Side-chain swaps in a minibinder against FlgN

We start with a helical minibinder of 83 residues, modelled against the flagellar protein FlgN from Rhodospirillales. It sits with its second and third helices against a helical face of the target. Each structure and each effect on binding that we discuss is a computed prediction, and none has been measured.

The target sequence: MEQAEQQTEMQKKISDYQEILLTFAELLQEENQALRDYNVVRVSEMYEQKAQIVSVYRNLVAYFIKNQHALASMDDEAKATLKQNSLKLDELLRENDLLLKTRMETSKSVIGSIVNVAKMTSKSNSTSYGAQGQFNQPDNQHSAIAVNRTL

The starting design: MSRTERIARAVREKLSPEFREELAAQLAAFPYLAGSYPSGPRPEDLEEFAEEVAEKLLLVLGDLGFTKEDVLDYIRAVLEAAQ

In the middle of the interface, binder residues L23, Q26, F49, V53 and K56 gather around target I111. To one side, binder F30, L33 and Y37 meet target M104, and the loop after helix 2 reaches target L93 and R58. To the other, binder L15 and F19 rest on target I114. We make each variant from the running best and judge it against that design.

Variant 1. We begin with G35E in helix 2, where the glycine only grazes target Y47. The swap is predicted to be harmful, so we keep the starting design. The glutamate does lie against Y47, while binder P38 loses contact with target K50. Perhaps an aromatic ring is poor compensation for taking water away from a carboxylate.

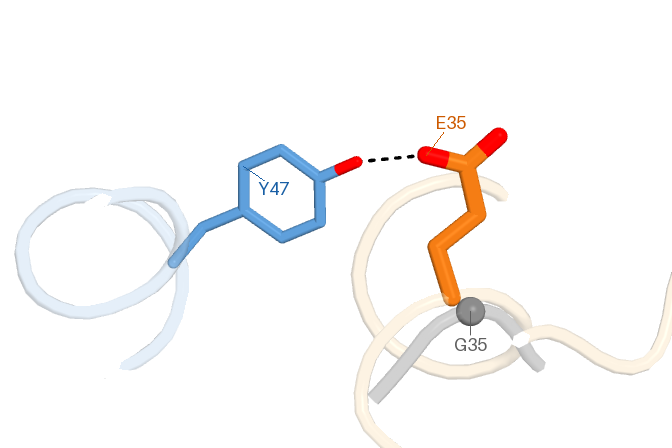
G35E beside target Y47, with the old side chain in gray, the new one in orange and the target in blue. Throughout, dashed lines are the polar contacts of just the one model drawn; the description keeps to bonds found in a majority of the models.

Variant 2. F19Q/Q26E/L27I changes three positions in helix 2. F19 rests on target I114 and V117, Q26 hydrogen-bonds to target S107 and lies against V110 and I111, and L27 brushes target L151. Together the swaps are predicted to be helpful, and this becomes the running best. E26 keeps the glutamine's contacts and adds a salt bridge to target R103. Q19 meets target I114 and A118, and I27 meets target V147. The new charge pair is a plausible reason, though we cannot separate the three swaps.

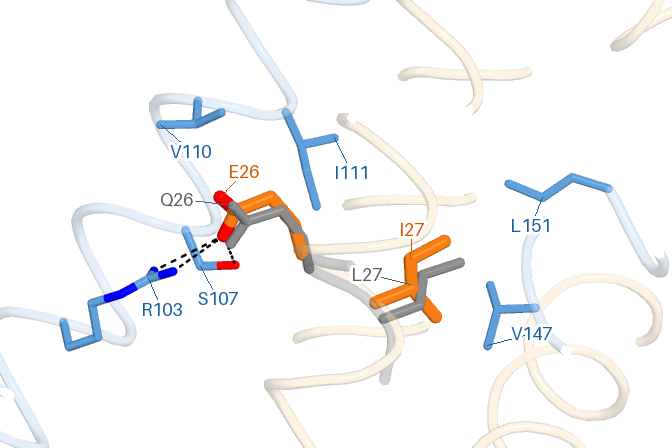
Q26E and L27I with target R103, S107, V110, I111, V147 and L151.

Variant 3. Next comes R12L/K14E in helix 1. R12 hydrogen-bonds to the backbone of target L151, and K14 has only glancing contact with target A118 and S122. The pair is predicted to be very harmful. E14 gains a hydrogen bond to S122, but L12 has no lasting partner, the binder shifts, and its L15 and Q19 both leave target A118. The arginine may have been tethering the target's tail, although the charge reversal at 14 could also matter.

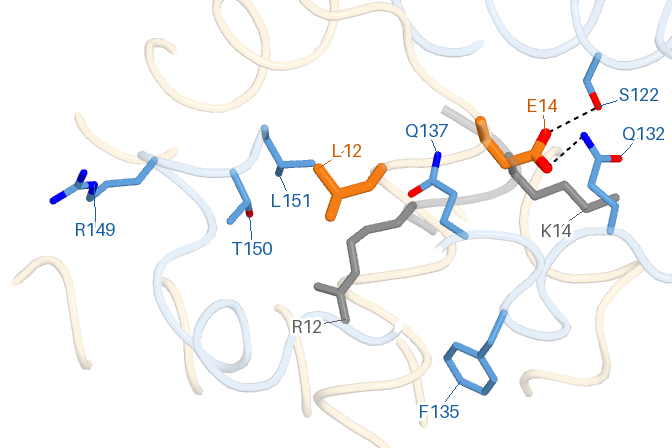
R12L and K14E with target residues including S122 and L151.

Variant 4. Now consider V11M/E26M. V11 has no stable contact with the target, while E26 engages target R103, S107, V110 and I111. This variant is predicted to be harmful. M26 still covers V110 and I111 but makes neither the salt bridge nor the hydrogen bond, and M11 finds no partner. Losing those polar interactions is the likeliest cost.

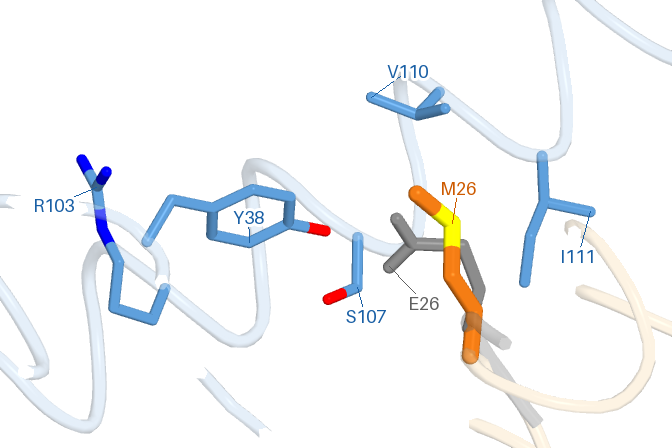
E26M with target Y38, R103, S107, V110 and I111.

Variant 5. E26F/Y32E/L33F replaces the glutamate paired with target R103, the tyrosine on target S44 and Y47, and the leucine on target R103 and M104. The combination is predicted to be very harmful. The binder can no longer be placed reliably, so we have no new contacts to read. Removing a charge pair, charging an aromatic site and enlarging a packed residue could each contribute.

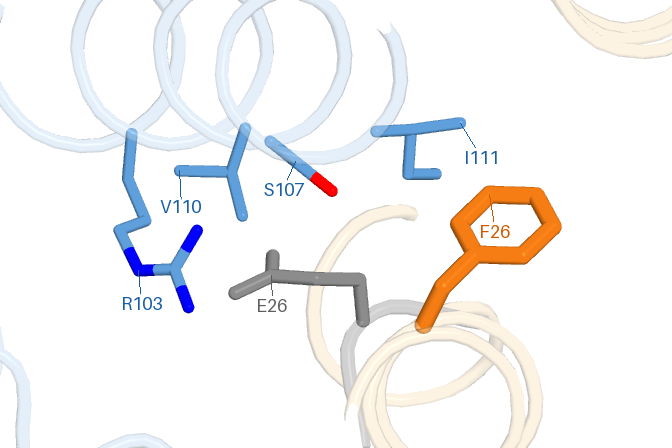
E26F, with the variant laid onto the earlier design's pose, near target R103, S107, V110 and I111.

Variant 6. In the loop after helix 2 we try S39R, where the serine makes a backbone hydrogen bond to target R58. This is predicted to be harmless, with no real gain, and we keep the serine. The arginine preserves the backbone bond and adds a salt bridge to target D97, while binder A28 and P38 lose target A144 and K50, respectively. The gain and the losses may simply cancel.

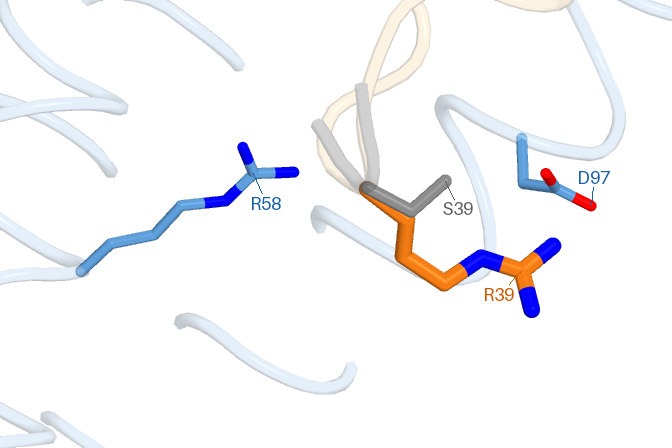
S39R with target R58 and D97.

Variant 7. Take L15M/E26Q/S36Y. L15 sits on target A118, E26 pairs with target R103, and S36 touches target L100 and makes a backbone hydrogen bond to target K50. The set is predicted to be harmful. M15 keeps A118, and Y36 keeps the backbone bond while leaning on target Y47 and K50. Q26 retains everything except the salt bridge. That again suggests the charge at 26 matters, though the bulky tyrosine may share the blame.

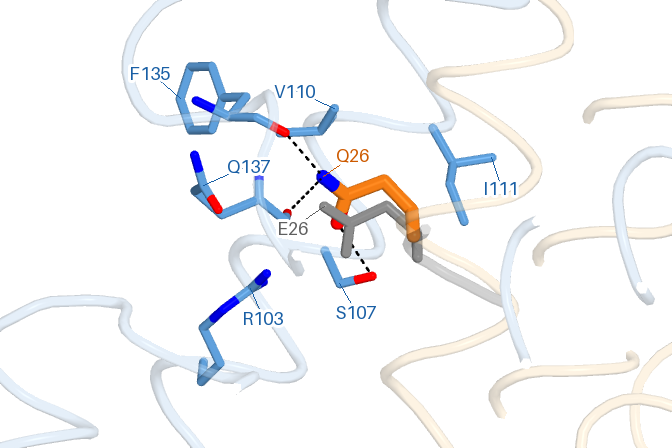
E26Q with target residues including R103, S107, V110 and I111.

Variant 8. Moving to helix 3, K56R replaces a lysine lying across target I111, G112 and V115. The swap is predicted to be harmless, and the running best stays as it is. The arginine holds G112 and V115, and binder E52 loses its salt bridge to target K108. Apparently the design can spare both that bridge and this position's contact with I111.

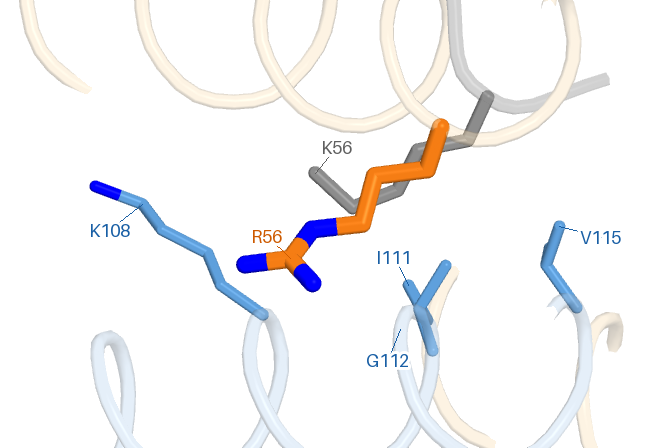
K56R with target K108, I111, G112 and V115.

Variant 9. L15M/K56L changes the same lysine, along with the leucine on target A118. These swaps are also predicted to be harmless, and neither is carried forward. M15 stays on A118, and L56 touches target I111 and G112. Position 56 seems to offer mainly a stretch of hydrocarbon, which lysine, arginine and leucine can all supply.

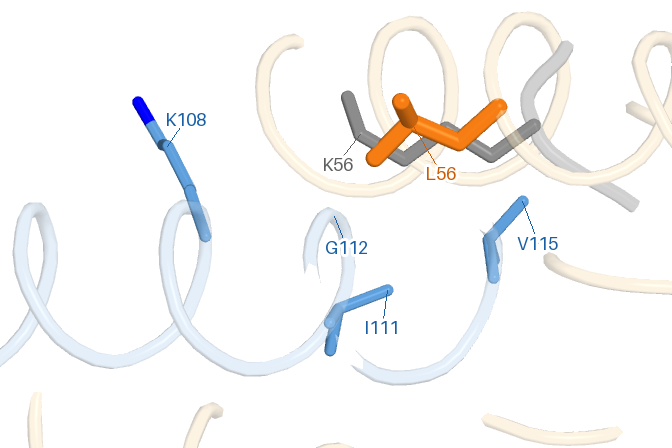
K56L with target K108, I111, G112 and V115.

Variant 10. Now we try L59E/V78L. In the running best, L59 just reaches target K119, and V78, in helix 4, rests on target V147 and L151. The pair is predicted to be helpful, and we carry both forward. E59 lies along K119 and forms a salt bridge with it, whereas L78 has no persistent target contact. The likely gain is that an underused leucine becomes a partner for a positive charge, though neither swap is tested alone.

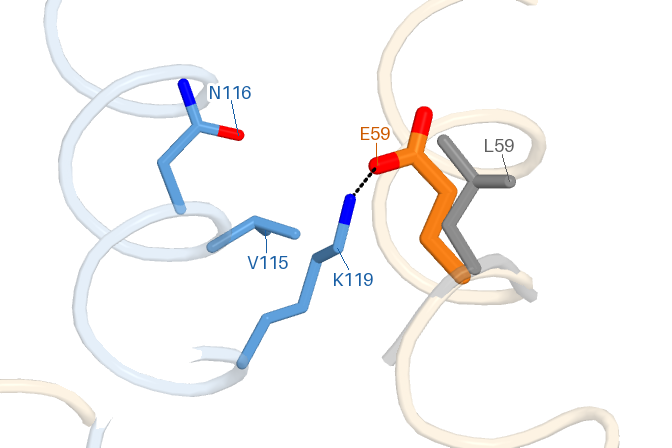
L59E with target V115, N116 and K119.

Variant 11. E13T/E22M removes two glutamates: E13, which skims target R149, and E22, which lies against target I114. The change is predicted to be harmless but no improvement, so both glutamates stay. T13 makes no regular contact, and M22 touches I114 as before. That contact probably needs only the side chain's carbon atoms.

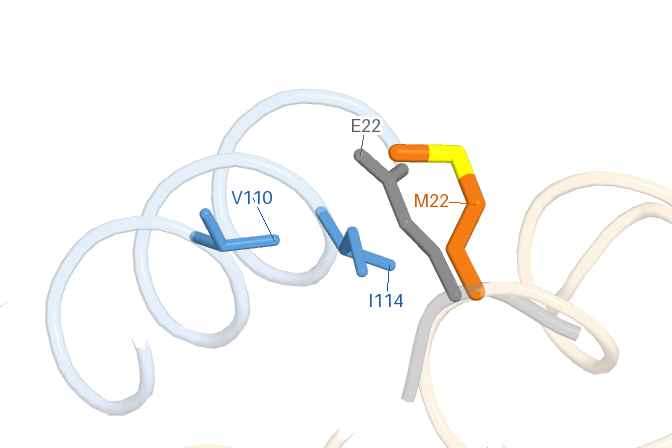
E22M with target V110 and I114.

Variant 12. Back in the loop, Y37L replaces a tyrosine spanning target D97, L100, K101 and M104. On its own, this swap is predicted to be helpful, giving us a new running best. The leucine keeps L100, K101 and M104, and neighbouring binder P38 gains target N96 and D97. A smaller nonpolar side chain may cover this patch well enough while letting the loop settle closer.

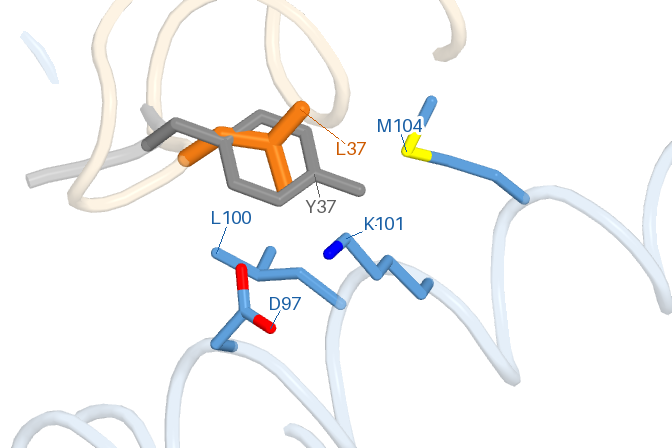
Y37L with target D97, L100, K101 and M104.

Variant 13. L23R changes a helix 2 leucine that sits against target I111. It is predicted to be very harmful. The arginine still touches I111, and some packing even appears elsewhere. Binder E52 loses its bridge to target K108, but variant 8 tolerates that loss, so the contacts alone explain little. More likely, the penalty comes from placing a charge in the nonpolar centre of the interface.

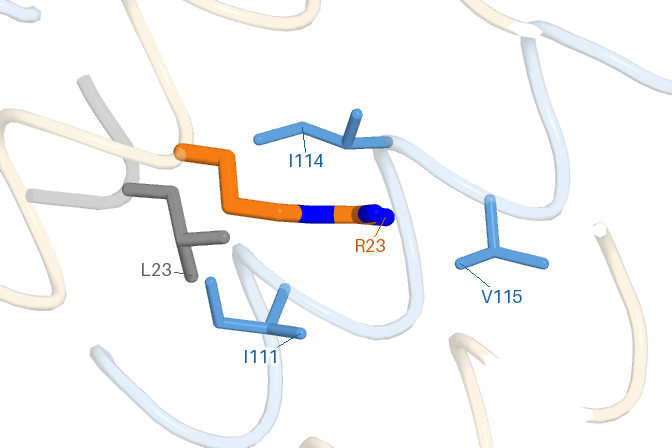
L23R with target I111, I114 and V115.

Variant 14. L15Q/S16I alters the loop before helix 2, where L15 rests on target A118 and S16 grazes target Q141. The two swaps are predicted to be harmful. Q15 only brushes target I114, I16 finds no stable partner, and binder Q19 also comes off A118. Since methionine is tolerated in variant 9, position 15 probably needs a sizeable nonpolar side chain, although I16 may contribute.

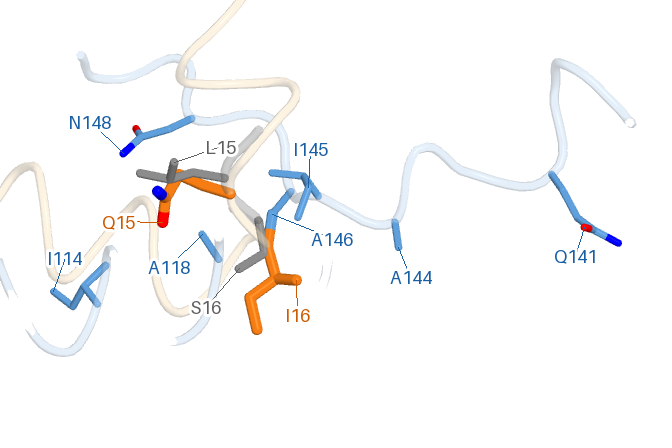
L15Q and S16I with target residues including I114, A118 and Q141.

Variant 15. With A34L/L37K, we change an alanine that hardly reaches target M104 and the leucine on target L100, K101 and M104. The result is predicted to be harmful. L34 now packs against M104, and binder S36 and S39 gain hydrogen bonds, but K37 loses target K101 and binder L15 leaves target A118. Repulsion between the two lysines is one possible reason. Notice that added contacts do not guarantee better predicted binding.

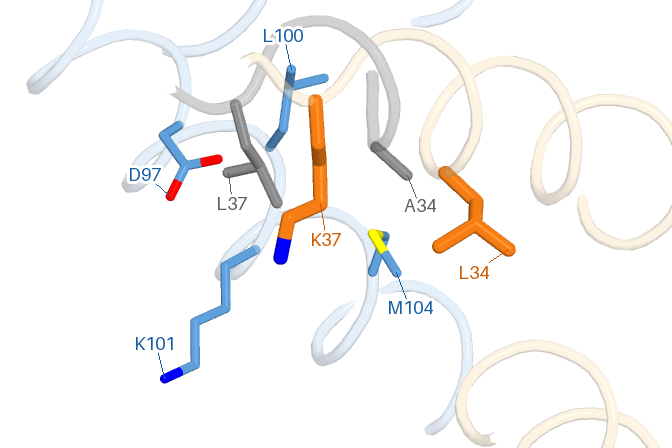
A34L and L37K with target D97, L100, K101 and M104.

Variant 16. L15V/L23K/D45I spans the interface, with the old residues touching target A118, I111 and M104, respectively. This variant is predicted to be very harmful. The binder shifts, and K23 leaves I111 for target V110 and I114, hydrogen-bonding to the V110 backbone. V15 moves to I114, and I45 scarcely meets M104. A charge at 23 is the leading suspect, given variant 13, but the other swaps may add to the damage.

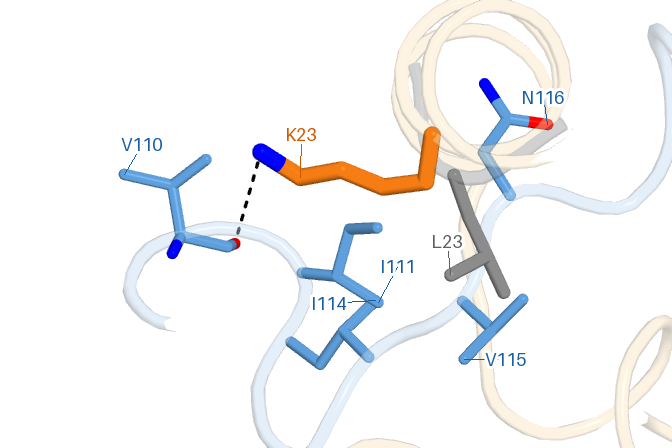
L23K, with the old binder laid onto the new pose, near target V110, I111, I114, V115 and N116.

Variant 17. P38E replaces a loop proline that nestles against target L93, N96 and D97 and makes a backbone hydrogen bond to target R58. The swap is predicted to be very harmful. The glutamate forms a salt bridge with R58 but gives up the proline's contacts, the binder moves, and its S36 loses the backbone bond to target K50. Proline's rigid ring probably both fills this site and holds the loop in shape.

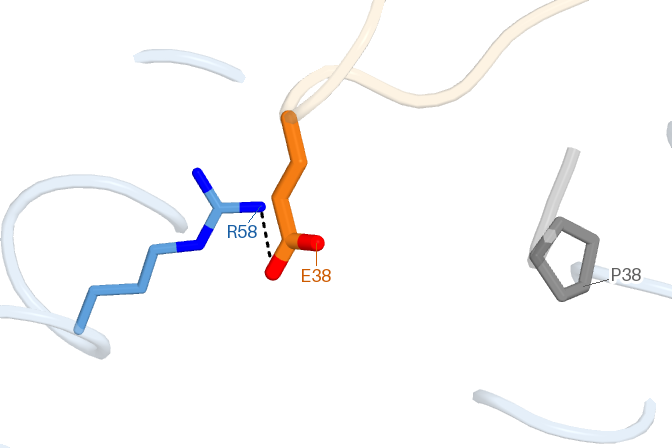
P38E, with the old binder laid onto the new pose, beside target R58.

The best design overall is therefore variant 12, which carries F19Q/Q26E/L27I/Y37L/L59E/V78L. Its interface is modelled with confidence, and it is predicted to bind far better than the starting design.

Its sequence: MSRTERIARAVREKLSPEQREELAAEIAAFPYLAGSLPSGPRPEDLEEFAEEVAEKLLEVLGDLGFTKEDVLDYIRALLEAAQ

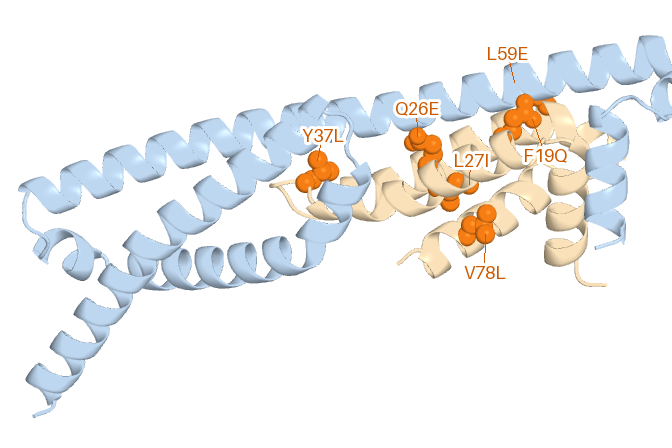
The final complex, with the target in pale blue, the binder in pale orange and the side chains that differ from the start as orange spheres.

So what does this target want from a binder? The predictions favor a nonpolar centre, with binder L23, F49 and V53 around target I111, and binder F30, L33 and L37 around target M104. Single swaps give the clearest evidence: leucine over arginine at 23, leucine over tyrosine at 37, and proline over glutamate at 38. Leucine or methionine at 15 appears to suit target A118.

Around that centre, the predictions favor glutamates facing the target's positive charges, at 26 for target R103 and S107 and at 59 for target K119, though both inferences rest on combined swaps. Binder positions 22, 39 and 56 tolerate the alternatives tried. The things to avoid are a positive charge at 23 and probably at 37, glutamate at 35 or 38, and, most likely, giving up the acid at 26. A new salt bridge looks most useful where it leaves the existing packing in place.